# Substitutions in a minibinder against a response regulator receiver protein

The starting design is an 87-residue minibinder that rests three helices and a loop against its target, a response regulator receiver protein from Chthoniobacter.

Starting design: GLENLSKAERERLQEIFERLADKAMEDEELGAAFMAGVEGSKKHSELPLPVQLYRIFSKVFKEKNKEDEEIKSLLEEAEALIKKILA

Target: MNTNSEHGGRLKVLVVDDEPTILFTLKRILEHAGYEVHTAQSGREGWQTFQQGQWDLVTLDRSMPEMNGEEVAAEIRRVAPKTPIVLITGFTGAVVRTWLFDAILGKPFRPAELLDHLRLVLAKYAQPTQRQVA

Modelled complex:
Amino acid sequence: MNTNSEHGGRLKVLVVDDEPTILFTLKRILEHAGYEVHTAQSGREGWQTFQQGQWDLVTLDRSMPEMNGEEVAAEIRRVAPKTPIVLITGFTGAVVRTWLFDAILGKPFRPAELLDHLRLVLAKYAQPTQRQVA
Amino acid sequence: GLENLSKAERERLQEIFERLADKAMEDEELGAAFMAGVEGSKKHSELPLPVQLYRIFSKVFKEKNKEDEEIKSLLEEAEALIKKILA
């Protein structure tokens, strides 16, 4: 499996959140850091978008109507169990199925904290011979 | 509403906000203020996105607006476009 979306290209990140200002912000932070970013404004749209491409990482907001971030993560784990998933949430103490996520980032956070979490998660999957053992 | 802007004007406003976001990320304190403003804006979801973003950046750059000509120019241009949206 190739963790890069394209040889010589940028890593592809899918960002799922139902708040447009957060989508704009996360997209810009990640693009500025060199990622190729695609957004979805609902859990259902995020799940549909995920199925239509190959992704190096997904960020999920937890609190979305109809299909929340844990439900999206569960669907992704069924079909792509090795795709990195970072949960972004305002109330980390309420996350019940923490095993679905490679990292959980609590709001509020600084841009550097977002980038650090993504880098650490991606580093675990990018290392050739050590990626399976951590 | 957004229909008051041409396609070119909407694209320019997007570019302005992207540039302002980049400038906010150049400084840890500005970056933190930016994220705080974004979190606070969730309670105003009825406003068009550009209006919400303009309010955030105006607050984030309130002091820098007076010292940085690029920021001042970007905010002035954004304000003019926002006034057209709100007209």

Binder helix 1 runs along target F24, R28, I29 and H32, with binder D22 forming a salt bridge to target R28. Helix 2 spans target T21, I22 and T25 and the stretch from K107 to P111, where binder E28 pairs with target R110. The following loop approaches target E19, and helix 3 covers target P20, T21 and F24. All structures and binding outcomes here are computational estimates, and none has been measured.

## E28D+A32E+M35V+F57R

Q: How does the starting design fare with E28D+A32E+M35V+F57R?

A: Predicted binding is far weaker. Originally, binder E28 and A32 meet target R110, binder M35 lies against target T25, F109, R110 and P111, and binder F57 touches target F24. The variant cannot be placed reliably, so its contacts are unknown and no single substitution can be blamed. The start remains the working design, the one on which new variants are built.

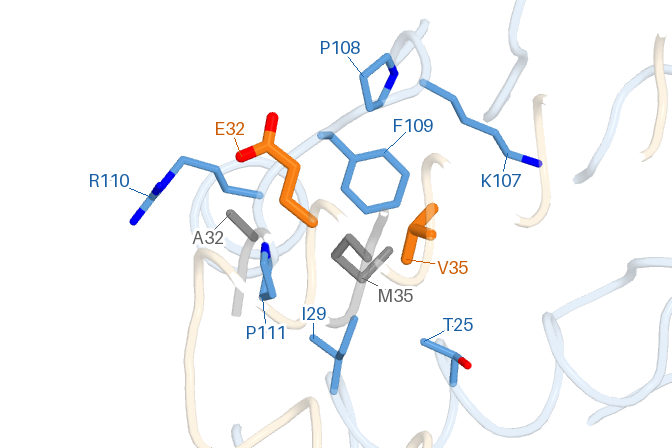
M35V and A32E near target T25, I29 and K107 to P111, with old side chains in gray, new ones in orange and target residues in blue. The close-ups each come from a single predicted structure, whose polar contacts are dashed; the text follows the consensus of the predictions, so the two can differ.

## F17G

Q: What happens when F17G removes an aromatic side chain from helix 1?

A: Predicted binding is about the same. The phenylalanine rests against target F24, which glycine only grazes. Binder E18, L53 and F57 also meet that target ring, which may make this contact dispensable. The working design keeps F17.

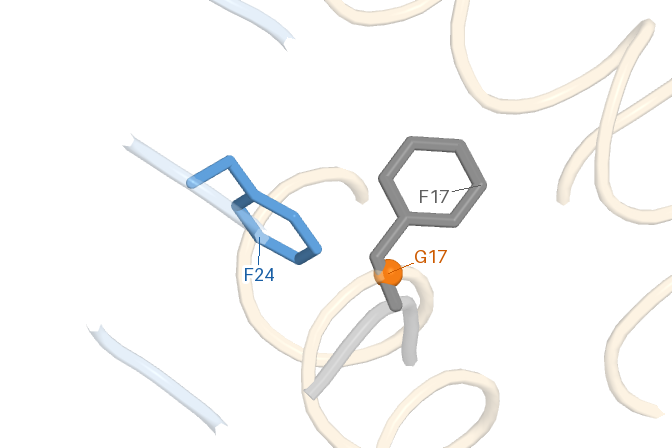
F17G beside target F24.

## M25I

Q: What does M25I, an exchange of one hydrophobic residue for another in helix 1, do?

A: The variant is predicted to bind better and becomes the working design. Methionine reaches target R28, I29, H32 and P111, while isoleucine keeps only R28 and I29. Binder E26 now touches target H32, and binder E18 no longer sits near the like charge of target E31. The shorter, stiffer side chain may let the helix settle more favorably.

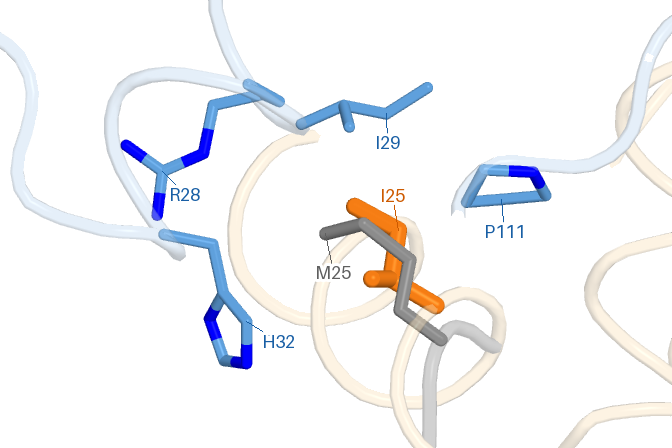
M25I with target R28, I29, H32 and P111.

## A21L

Q: How does A21L, one turn earlier in helix 1, affect binding?

A: It is predicted to be harmless, with no clear gain, and is not kept. Alanine touches target F24 and R28, and leucine adds target T25. Binder K43 gains a salt bridge to target D18, but binder S41 loses its hydrogen bond to target T21 and binder V38 leaves target T25. The gains and losses may cancel.

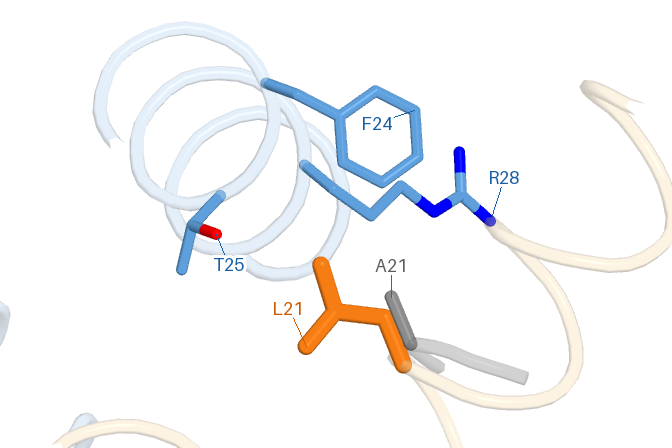
A21L with target F24, T25 and R28.

## M35A+A36E+Q52R+F61L

Q: What follows from M35A+A36E+Q52R+F61L in helices 2 and 3?

A: This variant is predicted to bind far worse and is dropped. Binder M35 nestles against target T25, F109 and P111, whereas alanine merely brushes target P108 and F109. Binder E36 newly meets target P108, binder R52 adds a salt bridge to target E19, and binder position 61 has no lasting contact either way. Lost hydrophobic packing from the methionine is a plausible cause, though it is not isolated.

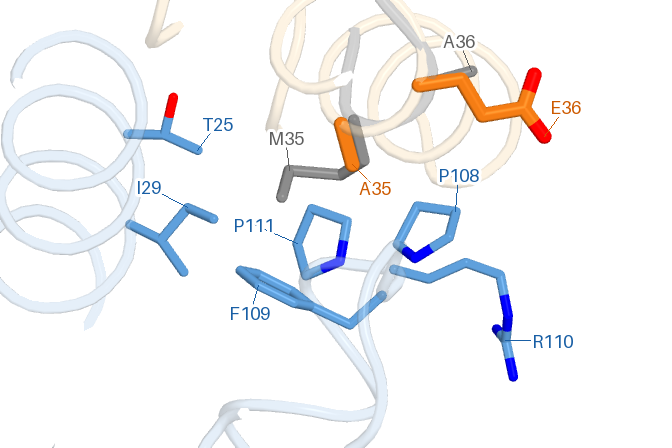
M35A and A36E near target T25, I29 and P108 to P111.

## E28D

Q: What is the effect of E28D alone, which shortens an acidic side chain in helix 2?

A: Predicted binding is much weaker, so E28 stays. Aspartate retains the salt bridge to target R110 and also lies against that residue, while binder E26 loses touch with target H32. These modest changes do not explain so large a drop.

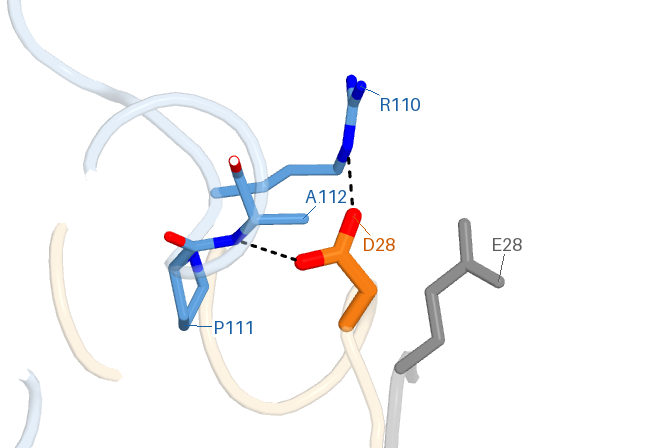
E28D with target R110, P111 and A112.

## A21L+F34Y+A36Q+R55N

Q: How does A21L+F34Y+A36Q+R55N compare with the working design?

A: Predicted binding is stronger, and all four substitutions are carried forward. Binder L21 again reaches target T25, and binder Y34 keeps the ring contact with that threonine while adding a hydrogen bond. Binder Q36 gains contact with target P108, and binder position 55 still makes no steady contact.

Elsewhere, binder H44 gains a backbone hydrogen bond to target E19, while binder V38 leaves target T21 and T25. Threonine has both a methyl and a hydroxyl group, so leucine and tyrosine may suit it jointly, but no single substitution can be credited.

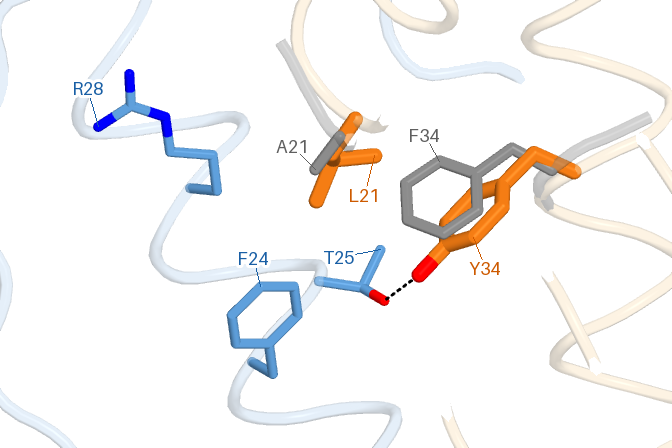
A21L and F34Y around target F24, T25 and R28.

## A32D

Q: What comes of A32D, which puts a negative charge in helix 2?

A: Predicted binding hardly changes. Aspartate rests against target R110 just as alanine does, and no salt bridge appears despite the opposite charges. The working design retains A32.

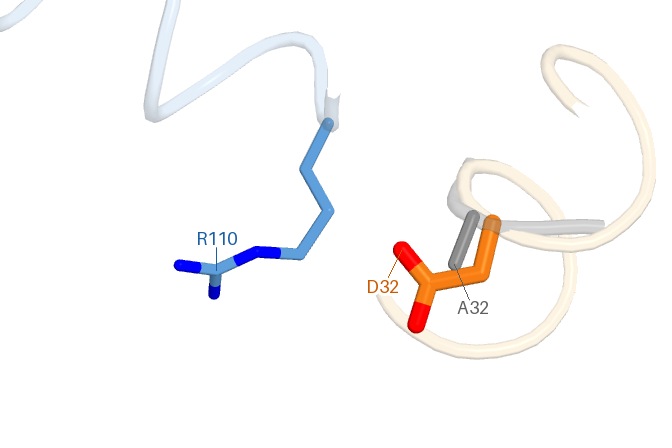
A32D beside target R110.

## E18Q+I25V+M35G+I56N

Q: How does the design respond to E18Q+I25V+M35G+I56N?

A: The combination is predicted to be very harmful and is discarded. It removes the charge that pairs binder E18 with target R28, trims binder I25 beside target I29, deletes the side chain of binder M35, and makes binder I56 polar beside target T21. Glycine also tends to destabilize helices. Any of these could contribute, but there is no dependable model of the new complex.

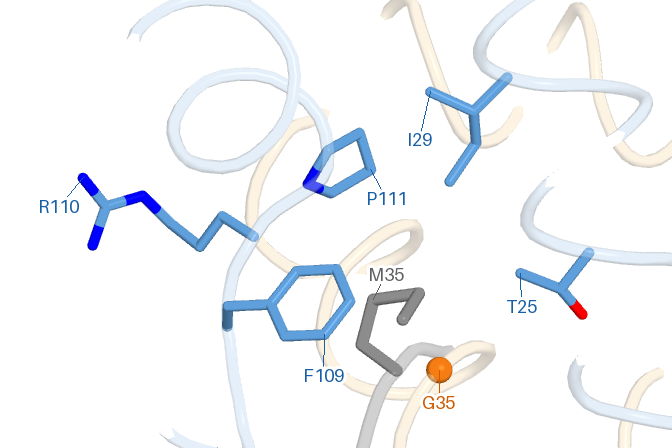
M35G near target T25, I29, F109, R110 and P111, with the variant laid onto the earlier design's pose.

## E39D

Q: What does shortening a helix 2 glutamate through E39D do?

A: The variant is predicted to bind about equally well and is not adopted. Glutamate touches target K107 without a salt bridge, and aspartate touches target P108 instead. The position appears to tolerate either acid.

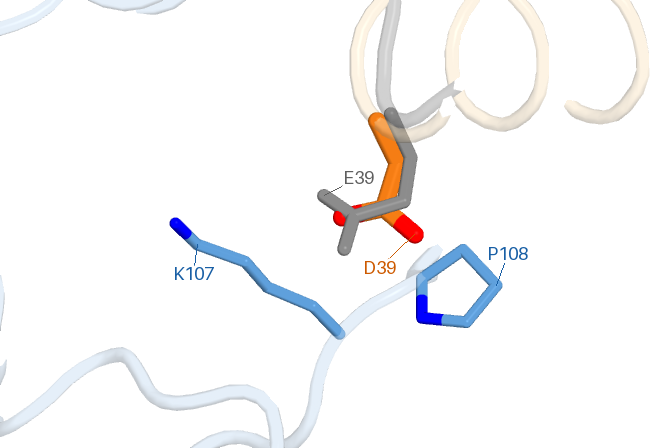
E39D with target K107 and P108.

## Y34L

Q: What happens when Y34L replaces an aromatic ring in helix 2?

A: Predicted binding stays about level, and Y34 is retained. Leucine gives up both the packing and the hydrogen bond with target T25. Binder E18 loses its salt bridge to target R28, but binder E39 gains one to target K107, and binder H44 hydrogen-bonds to target D18. These gains may compensate, or the tyrosine may simply contribute little.

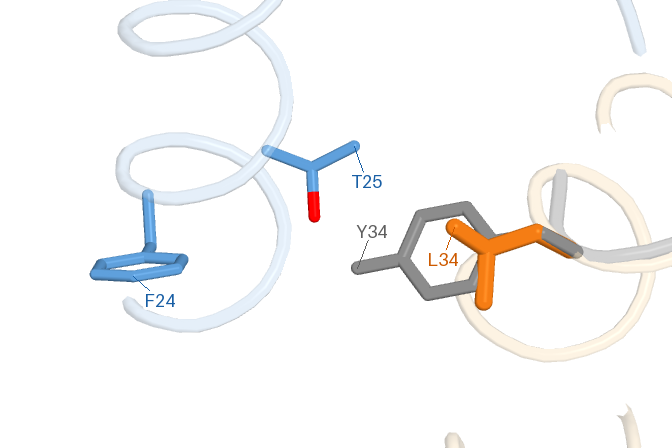
Y34L with target F24 and T25.

## E28D in the present working design

Q: How does E28D fare now that the working design carries A21L+F34Y+A36Q+R55N?

A: Here it is predicted to be harmless, though it is not kept. Aspartate preserves the salt bridge to target R110 and adds packing and a backbone hydrogen bond there. That hydrogen bond, absent from the earlier single substitution, may help account for the difference. The same substitution can have very different predicted effects in different backgrounds.

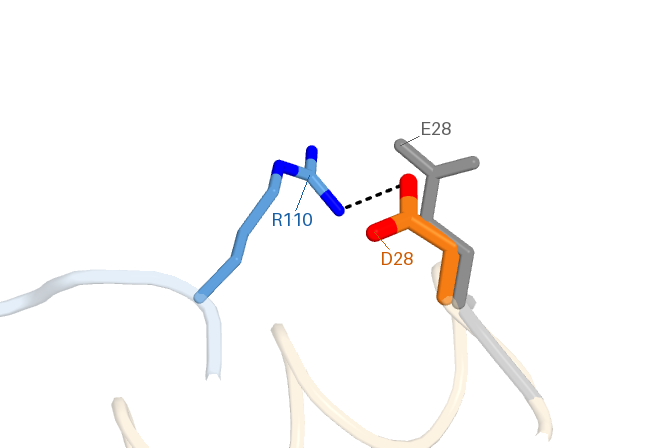
E28D beside target R110.

## I25E+E26D+E28R+K43G

Q: What results from redistributing charge with I25E+E26D+E28R+K43G?

A: Predicted binding is far weaker, and the working design stands. In that design, binder I25 meets target R28, I29 and H32, binder E26 hydrogen-bonds to target H32, binder E28 pairs with target R110, and binder K43 touches target E19. An acid beside hydrophobic target I29 and an arginine facing target R110 could both be costly, but the variant's placement is too uncertain to tell.

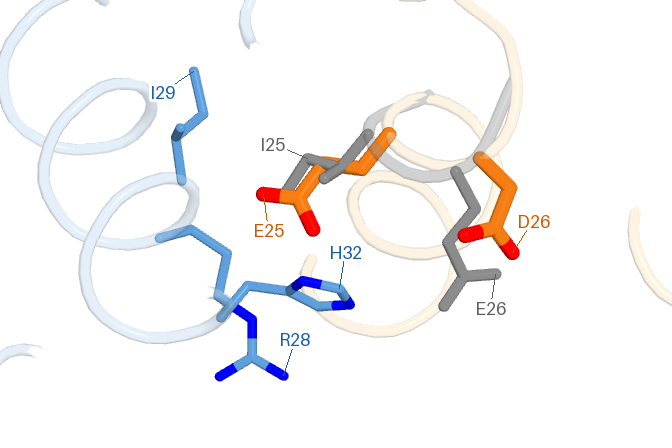
I25E and E26D near target R28, I29 and H32, with the variant superimposed on the earlier design's pose.

## E18D+I25T+G31I+M35L

Q: What is the outcome of E18D+I25T+G31I+M35L in helices 1 and 2?

A: The variant is predicted to bind much worse and is set aside. The binder sits differently, with its positions 18 and 25 no longer engaging the target helix from F24 to H32. Binder G31 skims target P111, but isoleucine finds no steady partner. Binder L35 keeps target F109 while losing T25 and P111. With the whole arrangement shifted, the individual effects cannot be separated.

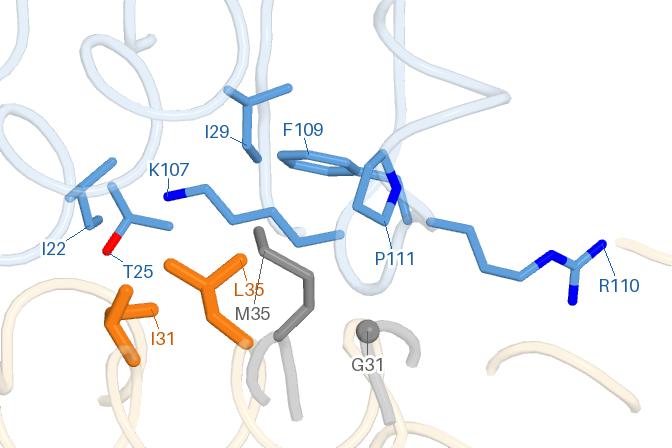
M35L and G31I near target I22, T25, I29, K107 and F109 to P111.

## E26H

Q: How does E26H in helix 1 change the prediction?

A: Predicted binding is weaker, so E26 stays. Glutamate hydrogen-bonds to target H32, whereas histidine only leans against it. Binder D22 also loses contact with target H32, and binder I25 trades target R28 for P111. A carboxylate may be a better partner for this histidine than a second imidazole ring.

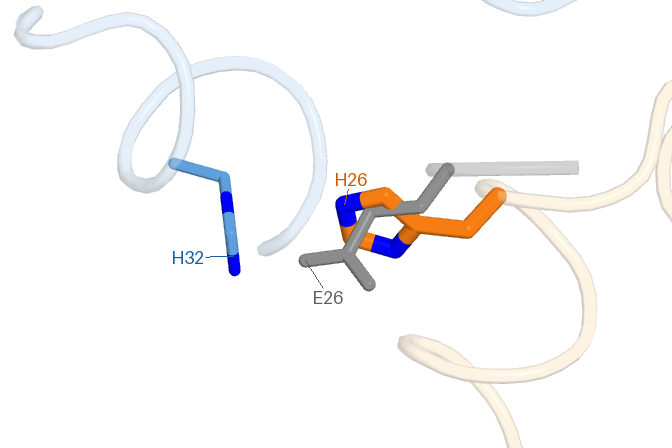
E26H beside target H32.

## A32I

Q: What does A32I, a larger hydrophobic residue in helix 2, do?

A: It is predicted to be harmful and is not carried forward. Isoleucine still touches target R110, but binder E26 loses its hydrogen bond to target H32, binder Q36 leaves target P108, and binder H44 loses its backbone hydrogen bond to target E19. Binder K42 also nears the like charge of target K107. Since aspartate is tolerated here, bulk that branches close to the backbone may be nudging the binder out of position.

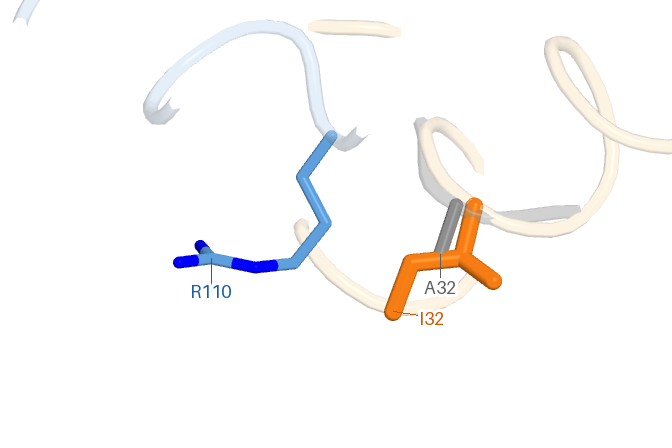
A32I beside target R110.

## V38Y

Q: What happens when V38Y adds an aromatic ring to helix 2?

A: The variant is predicted to bind worse, and V38 remains. Valine touches target I22, and tyrosine reaches target T21 as well, but binder M35 loses contact with target P111. The larger ring may gain its local contact at the expense of the fit elsewhere along the helix.

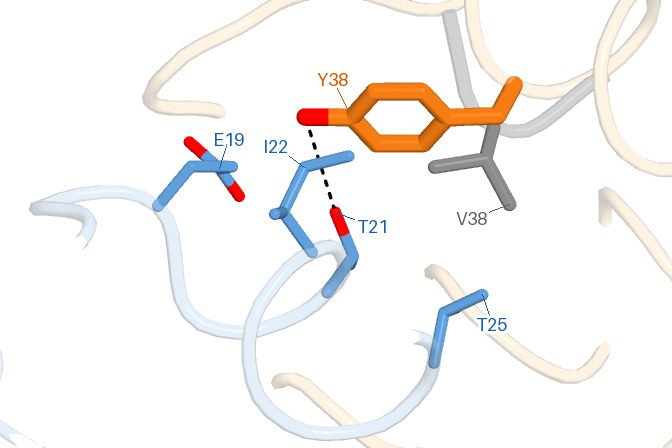
V38Y with target E19, T21, I22 and T25.

## L21A

Q: What is the effect of L21A, which restores the original helix 1 residue?

A: Predicted binding is essentially unchanged, and the working design keeps L21. Leucine spans target F24, T25 and R28, while alanine touches only R28. Binder V38 and F57 pick up target T25 and F24, respectively, perhaps filling in. Like A21L alone, this suggests that the leucine adds little by itself.

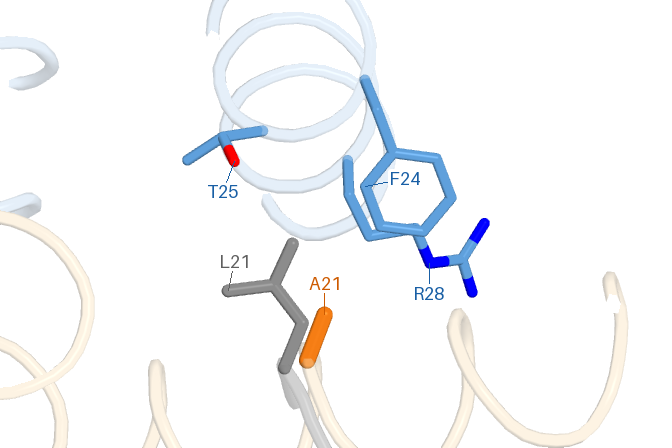
L21A with target F24, T25 and R28.

## The final design and what the target wants

The best design overall carries A21L+M25I+F34Y+A36Q+R55N. It is predicted to bind far better than the start, and its interface is modelled with confidence.

Final design: GLENLSKAERERLQEIFERLLDKAIEDEELGAAYMQGVEGSKKHSELPLPVQLYNIFSKVFKEKNKEDEEIKSLLEEAEALIKKILA

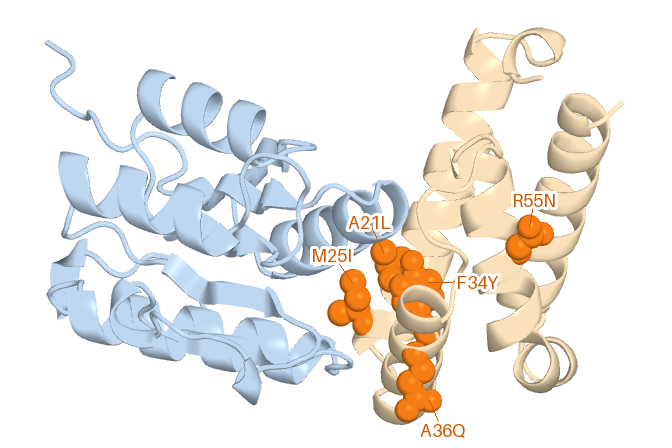
The whole final complex, with the target in pale blue, the binder in pale orange and side chains that differ from the start as orange spheres.

The predictions favor a hydrophobic center bordered by acids. At binder position 25, isoleucine against target R28 and I29 is the only substitution predicted to help on its own. At binder position 35, methionine spans target T25, F109 and P111. Every variant replacing it is predicted to bind far worse, although each also carries other substitutions.

Around this center, the model pairs binder E18 and D22 with target R28, binder E26 with target H32, and binder E28 with target R110. Glutamate is the safer choice at binder position 28, since tolerance of aspartate depends on the background. Binder L49, Q52, L53 and I56 cover the patch around target T21, though none is tested alone. Binder L21, Y34, Q36 and N55 are favored as a group, yet positions 21 and 34, like 17 and 39, each accept a smaller residue with little predicted change.

The predictions favor keeping binder positions 32 and 38 compact, with alanine or aspartate at 32 and valine at 38. They argue against isoleucine at 32, tyrosine at 38, histidine at 26, and combinations that disturb the hydrophobic center and its neighboring acids together.